Mutating a minibinder against the phosphatase NudJ

The target was the bacterial phosphatase NudJ.

Target sequence: MVWHAHVTVATVVEKGGKFLMVQESSAGKTVINQPAGHLEENETLIAAAERETLEETQWEVKVTHLLGTSLYKAPQNGITYFRVSYIAEPFAFREQSPLDSDIECALWLSKEDLLTKEELLRSPMVMRDIERYLAGDRFPLDVHRDFTTK

Starting binder sequence: NPLFYRRLRRLGRRAERVGDARFFEETYRRVRQIAREYERSGKSERAYRRLAREMDRILREIEEEERANQ

Structure prediction before any mutation:
């Protein structure tokens, strides 16, 4: 099999000093992550980020800025992820939006809360993104251009 | 049908969490192929029913792999 990276998206969504996170079960263990998932075929990066956030948290969000990108090789499975992290604003909670069965709940957690739960975080990139956001990192969305549509 | 593609994404994510790169890559490829077959069918109900059964098979394989890795 030819090596390739997996393209994923994530959102940093802040409200009142707290960040929107996803708590889920994985093989009987609790894991906490940002709203995140794979880019799908025929989908823009921004649409993927907004879609994953709604699906995992029931929050509709609007992406406003690019936070940054990263490469991360996950020791658990040996897969390299190219992660595109966005800043997004929540604007509506959709109580009727279905949640996947492996999602326990969405949470609003402060940085201090996240530090106490550091061992539960899916990867170091979660805290890294929060730190970048708090440092004021943000880029215009048009740094990335989508030429996949005609 | 947006629930069809959402179900496929869930299968992929669950396979990813097994923690076996080969199993994940093989399952991910199957999931993407199912999505493409559904598109090629014009999203027909007959294709939906056939492909939903394939998704059920994938789910059972994931469950078996999860047990083997506990």
């Amino acid at each position: 099999m030819v090596w390739h990276a997996h393209v994923t998206v994530a959102t940093v969504v802040e409200k009142g000093g707290k960040f929107l996170m996803v708590q889920e079960s994985s093989a009987g263990k609790t894991v906490i992550n940002q709203p995140a998932g794979h880019l799908e075929e025929n989908e823009t990066l921004i649409a993927a980020a907004e879609r994953e956030t709604l699906e995992e948290t029931q929050w509709e969000v609007k992406v406003t800025h690019l936070l940054g990108t990263s490469l991360y090789k996950a020791p658990q499975n040996g897969i390299t992820y190219f992660r595109v992290s966005y800043i997004a604003e929540p604007f509506a909670f959709r109580e009727q939006s279905p949640l996947d069965s492996d999602i326990e709940c969405a949470l609003w957690l402060s940085k201090e809360d996240l530090l106490t739960k550091e061992e539960l975080l899916r990867s170091p990139m979660v805290m890294r993104d929060i730190e970048r956001y708090l440092a004021g990192d943000r880029f215009p969305l048009d740094v990335h251009r989508d030429f996949t549509t005609k | 049908n947006p629930l069809f593609y959402r179900r496929l994404r869930r299968l992929g994510r669950r396979a990813e969490r097994v923690g076996d790169a080969r199993f994940f890559e093989e399952t991910y490829r199957r999931v993407r192929q199912i999505a493409r077959e559904y598109e090629r069918s014009g999203k027909s109900e007959r294709a939906y029913r056939r492909l939903a059964r394939e998704m059920d098979r994938i789910l059972r394989e994931i469950e078996e792999e999860e047990r083997a890795n506990q």

All structures and binding changes described here came from computer predictions, not measurements.

As a variant of the starting design, p.Arg13Lys/p.Glu16Ala was predicted to bind about equally well and was not kept. On the binder's first helix, Lys13 preserved the salt bridges to target Glu52 and Glu56, lost the one to Asp100, and hydrogen-bonded to the backbone of Ala36. Ala16 gave up target Tyr81 but used its own backbone to hydrogen-bond to Asn77. New salt bridges from binder Arg10 to target Glu24 and Glu56 may have offset the losses.

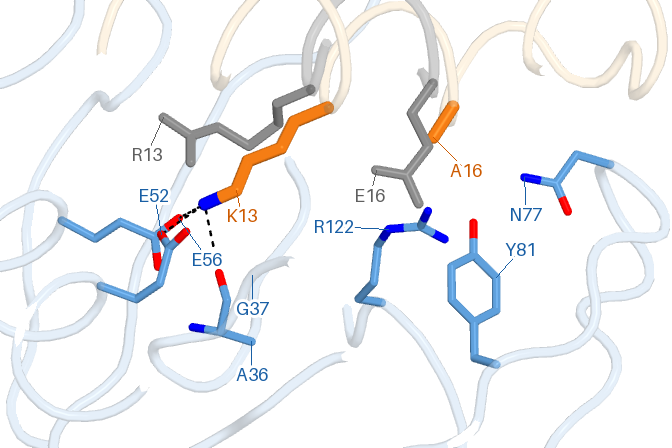
The p.Arg13Lys/p.Glu16Ala sites, with old side chains in gray, new ones in orange, and target residues including Glu52, Glu56 and Tyr81 in blue. Here and below, any dashes link polar atoms that lie close in one sampled model; only those that persist from model to model count as bonds in the text.

Swapping in p.Gly19Lys/p.Glu25Leu left a far weaker predicted binder, which could not be placed reliably on the target. Glu25, on the second helix, had hydrogen-bonded to target His4 and His6, which a leucine side chain cannot do. Gly19 had grazed target Gln76 and Asn77 from a loop that may have needed glycine's flexibility. Either mutation could have been responsible, and both were dropped.

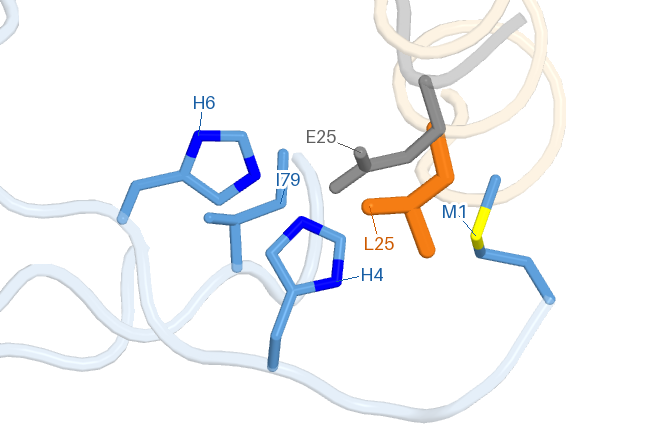
The p.Glu25Leu site with target Met1, His4, His6 and Ile79.

When p.Ala21Gly was introduced, the modelled complex was tighter, and this candidate became the best design so far. Position 21, on the second helix, only brushed target Asn77 and Ile79 with either residue. Elsewhere, binder Arg17 settled against target Ser26, and binder Glu25 against target Ile79. Removing a methyl group may have let the surrounding surfaces fit more closely.

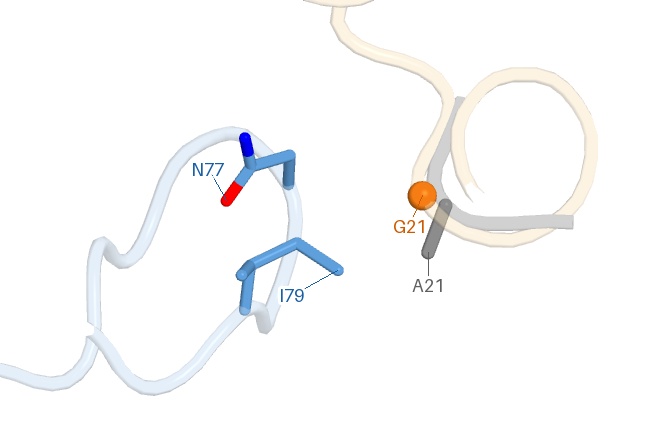
The p.Ala21Gly site with target Asn77 and Ile79.

The prediction for p.Arg6Tyr/p.Glu25His was a probable large impairment, and the pair was discarded. Arg6, on the first helix, had lain against target Glu55 and Pro98, hydrogen-bonded to their backbones and formed a salt bridge with Asp100. Tyrosine lacks the charge and the multiple hydrogen-bond donors for that role, while His25 may have upset the bonds to target His4 and His6. No dependable bound structure emerged to test either idea.

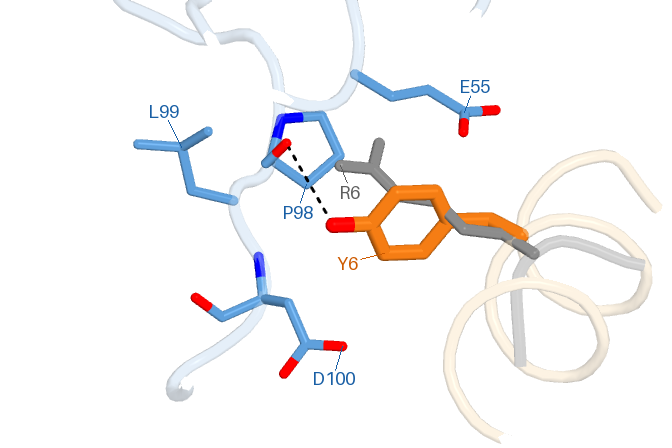
The p.Arg6Tyr site with target Glu55, Pro98, Leu99 and Asp100.

Against the target, p.Asp20Asn/p.Tyr28Phe was predicted to perform better than the best design so far, and both mutations were carried forward. Asn20 removed a negative charge from the binder's loop and lightly touched target Asn77. On the second helix, Phe28 rested against target His6 and His38 as tyrosine had, suggesting that the hydroxyl was dispensable. Binder Arg32 also gained a hydrogen bond to the backbone of target Leu39. Neither mutation could be credited separately.

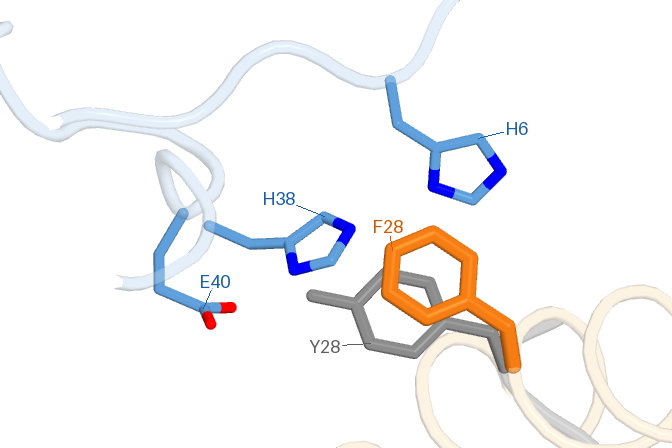
The p.Tyr28Phe site with target His6, His38 and Glu40.

Judged against the best design so far, p.Arg29Ala conferred essentially no change in predicted binding and was not adopted. Neither residue made lasting contact with the target from this second-helix position, so the charge there appeared to contribute little.

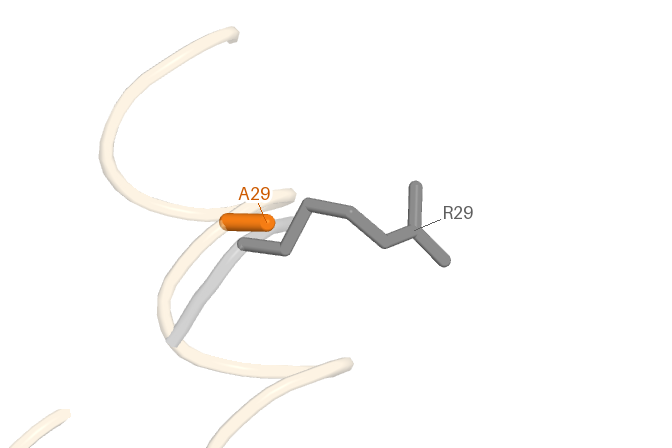
The p.Arg29Ala site, with no target residue near enough to draw.

As a variant of the best design so far, p.Met55Leu was an about equally effective binder in the model and was also left behind. This exchange of hydrophobic side chains lay on the third helix, off the interface. Binder Arg32 gained packing against target Glu40, and binder Arg10 lost its salt bridge to target Asp100, with no evident net effect.

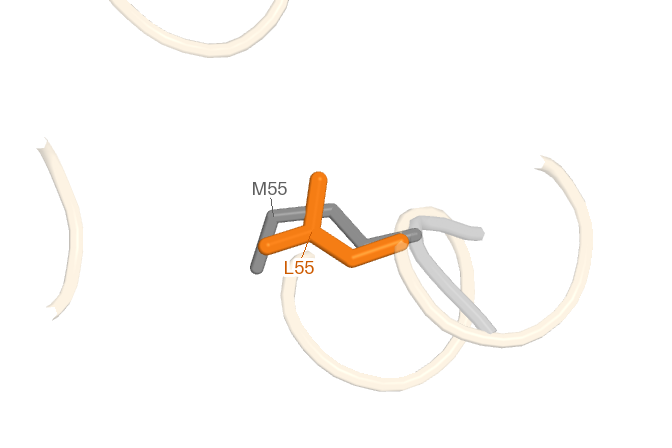
The p.Met55Leu site, with no target residue in drawing range.

Swapping in p.Glu16His/p.Phe28Arg weakened predicted binding, and the candidate was rejected. His16 kept the contacts with target Tyr81 and added packing against His38, but offered Arg122 a hydrogen bond in place of a salt bridge. Arg28 still lay against target His38 but no longer His6. Binder Glu25 also lost target Ile79, and binder Arg32 its bond to target Leu39. Losing the charge pair, the aromatic ring or both could explain the decline.

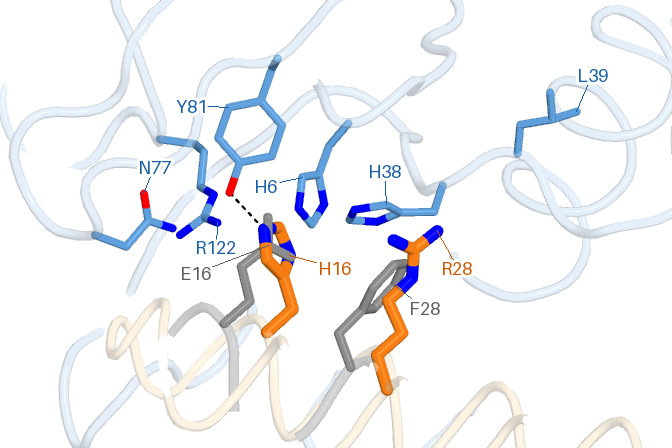
The p.Glu16His/p.Phe28Arg sites with target His6, His38, Tyr81 and Arg122.

When p.Phe4Pro/p.Ala35Met/p.Met55Leu was introduced, the computed complex was weaker, so the set was dropped. The contacts did not explain this: Met35, on the second helix, merely grazed target Glu40, and the other positions had no stable target partner. Leu55 had been neutral alone. Proline can distort a helix, which made Pro4 in the first helix a plausible but unproven cause.

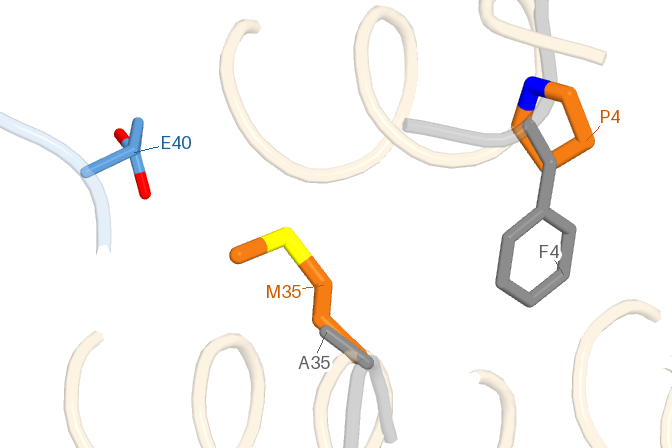
The p.Phe4Pro/p.Ala35Met sites with target Glu40.

For p.Arg10Ala, the prediction was a probable wash, and arginine stayed. Alanine on the first helix still packed against target Asp100 but could not form the salt bridge. Binder Arg13 meanwhile paired with target Asp102, suggesting that neighboring arginines could partly cover for each other along this acidic loop.

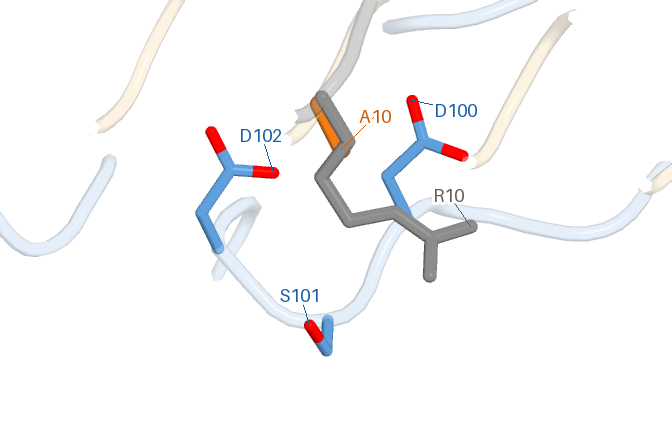
The p.Arg10Ala site with target Asp100, Ser101 and Asp102.

The p.Arg9Glu/p.Arg14Gln candidate performed far worse in the prediction than the best design so far and was discarded. Arg9, on the first helix, had paired with target Glu55 despite lying near the positive Arg51. Glu9 gained a salt bridge to Arg51 but faced target Glu40, Glu52 and Glu55, whose repulsion probably outweighed it. Gln14 lost a marginal contact with target Asp102, and binder Arg6 and Arg13 lost packing against target Pro98 and pairing with Glu56, respectively.

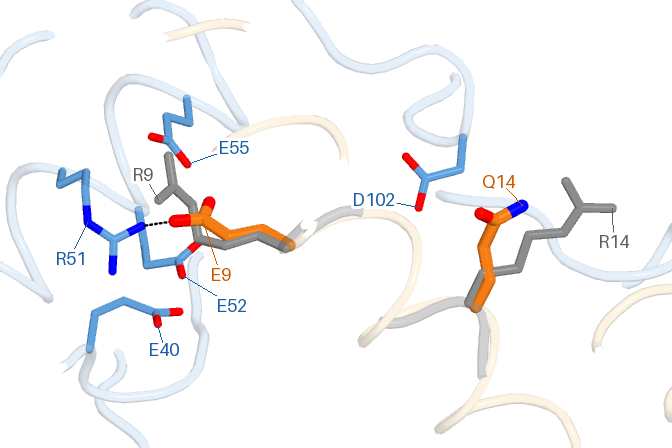
The p.Arg9Glu/p.Arg14Gln sites with target Glu40, Arg51, Glu52, Glu55 and Asp102.

Relative to the best design so far, p.Arg14Tyr/p.Phe28Met conferred greatly diminished predicted binding and was not retained. Met28 lost the packing against target His6 and His38, perhaps because a flexible chain matches histidine rings less well than a flat ring does. Tyr14 no longer reached target Asp102. Salt bridges from binder Arg10 to target Asp100 and from binder Glu16 to target Arg122 also vanished, and new hydrogen bonds to target Ser101 and Asn77 apparently did not compensate.

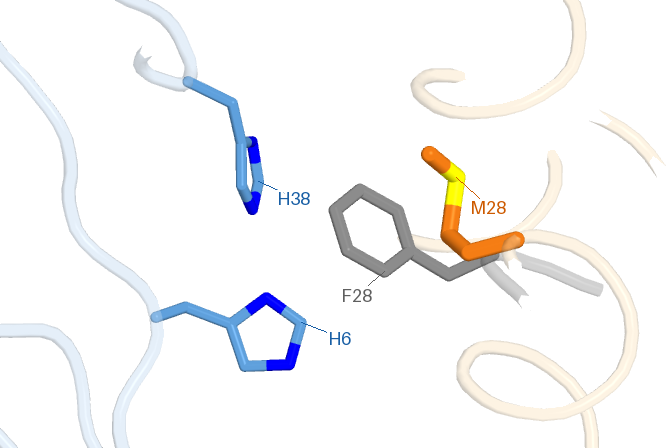
The p.Phe28Met site with target His6 and His38.

As a variant of the best design so far, p.Arg9Asn/p.Glu16Ser was a much weaker predicted binder and was set aside. Arg9 had paired with target Glu55, while Glu16 had engaged target Tyr81 and Arg122. Shorter, neutral side chains probably could not maintain these links, although the modelled placement was too uncertain to show their contacts.

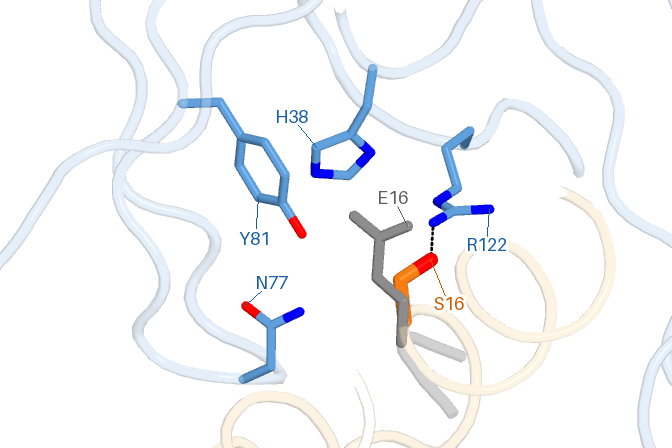
The p.Glu16Ser site with target His38, Asn77, Tyr81 and Arg122.

Swapping in p.Val31Thr/p.Ala35Met gave a stronger predicted binder, which became the best design so far. On the second helix, Thr31 had no persistent target contact and Met35 only brushed target Glu40. The clearer changes lay elsewhere: binder Arg10 gained salt bridges to target Glu24, Glu56 and Asp102, while binder Arg32 lost its bond to target Leu39. The binder may have shifted subtly. Met35 had also appeared in a weaker candidate, so it did not guarantee a gain.

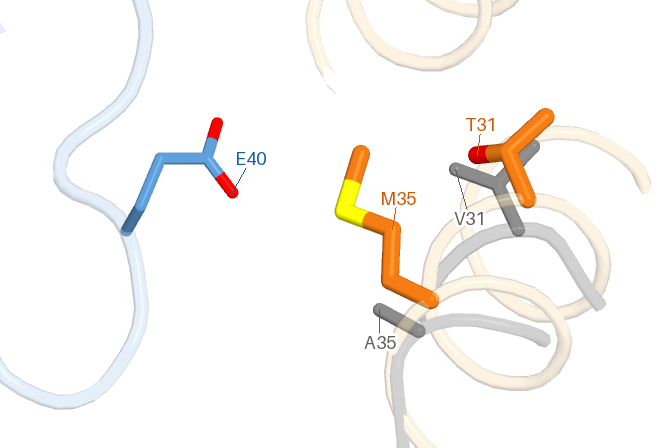
The p.Val31Thr/p.Ala35Met sites with target Glu40.

With p.Gly12Ala/p.Val18Ile/p.Thr27Ile introduced, the predicted complex was tighter, and all three mutations were kept. None of these positions on the first two helices steadily touched the target, before or after, so contacts offered no explanation. Alanine favors a helix more than glycine does, and isoleucine adds hydrophobic bulk, so together they may have steadied the binder's own fold.

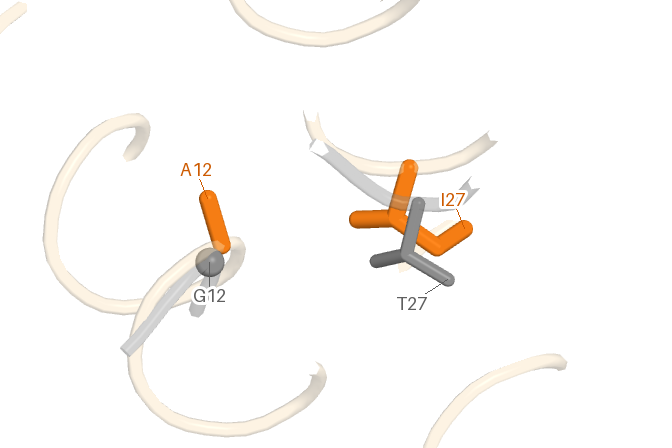
The p.Gly12Ala/p.Thr27Ile sites, with no target residue near enough to show.

The computed outcome for p.Arg10Ile/p.Glu25Tyr was a probable severe impairment, and the pair was rejected. Ile10 lay against target Asp100 and Asp102 but forfeited the salt bridges to them and to Glu24 and Glu56. Tyr25 packed against target Met1 and His4, without the former hydrogen bonds to His4 and His6. The earlier tolerance of Ala10 cast suspicion on Tyr25, but Arg10 had since gained partners and may have become more important.

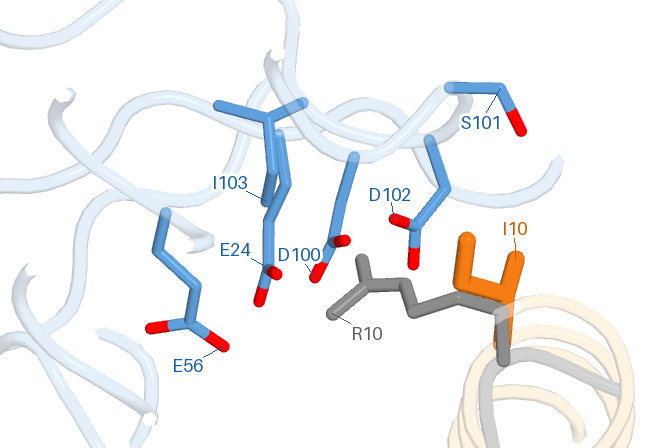
The p.Arg10Ile site with target Glu24, Glu56, Asp100 and Asp102.

Against the target, p.Arg9Lys/p.Arg17Gly/p.Phe28Tyr was expected to perform worse than the best design so far and was dropped. Lys9 formed salt bridges with target Glu52, Glu55 and Glu56 but lost arginine's packing, while Tyr28 kept the contacts with target His6 and His38. Gly17, on the first helix, gave up salt bridges to target Glu24 and Asp102 and packing against Ser26. That loss was a likely contributor, though it was not tested alone.

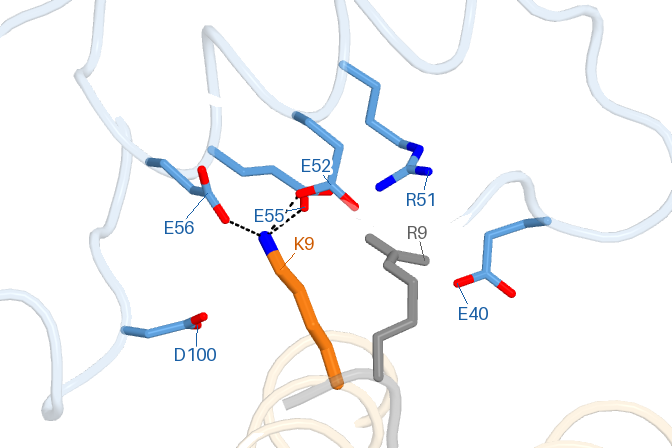
The p.Arg9Lys site with target Glu40, Arg51, Glu52, Glu55 and Glu56.

Judged against the best design so far, p.Arg6Ala/p.Arg32Gln conferred sharply diminished predicted binding and was not kept. Ala6 lost every contact with target Glu55, Pro98 and Asp100, and Gln32 lost the salt bridge to target Glu40. Binder Arg10 also parted from target Asp102. Removing a positive anchor from each of the two contacting helices probably accounted for the size of the drop.

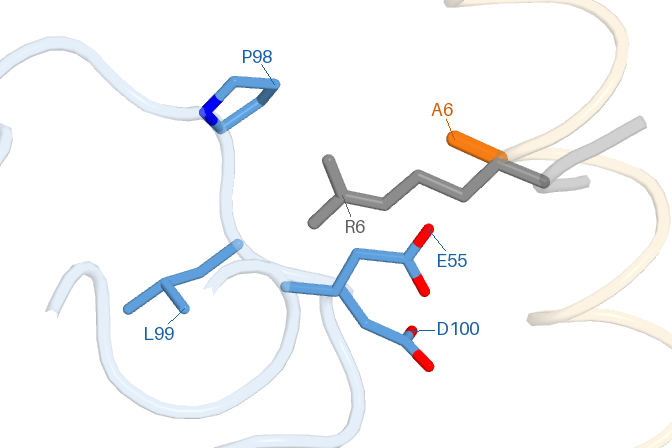
The p.Arg6Ala site with target Glu55, Pro98, Leu99 and Asp100.

The best design overall carried p.Gly12Ala/p.Val18Ile/p.Asp20Asn/p.Ala21Gly/p.Thr27Ile/p.Tyr28Phe/p.Val31Thr/p.Ala35Met. It was predicted to bind far better than the starting design, and its interface was modelled with confidence.

Final binder sequence: NPLFYRRLRRLARRAERIGNGRFFEEIFRRTRQIMREYERSGKSERAYRRLAREMDRILREIEEEERANQ

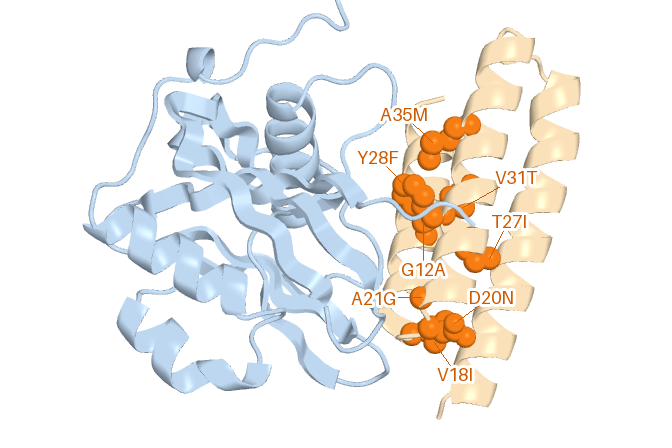
The whole final complex, with the target in pale blue, the binder in pale orange, and side chains that differ from the start as orange spheres.

The predictions favored a positively charged first helix facing the target's acidic surface. Binder Arg6 held target Glu55, Pro98 and Asp100, while binder Arg9, Arg10, Arg13 and Arg17 between them paired with target Glu24, Glu52, Glu55, Glu56, Asp100 and Asp102. There was some slack, since earlier candidates tolerated Ala10, or Lys13 together with Ala16. Binder Glu16 met target Tyr81 but did not appear indispensable.

On the second helix, the favored design set Phe24 against target His6 and Ile79, and an aromatic ring at position 28 against target His6 and His38. Binder Glu25 hydrogen-bonded to target His4 and His6, and binder Arg32 and Arg36 paired with target Glu40 and Glu41. Phe24 and Arg36 were never varied, so their roles rested on the modelled contacts alone.

The predicted gains came from modest changes that preserved this chemistry, mostly at the edge of the interface or away from it. The losses all involved combined mutations, leaving individual blame uncertain. With that caution, the predictions argued against a negative charge at binder position 9, a non-aromatic side chain at position 28, and replacing Arg6, Arg17, Glu25 or Arg32 with residues unable to keep their salt bridges and hydrogen bonds.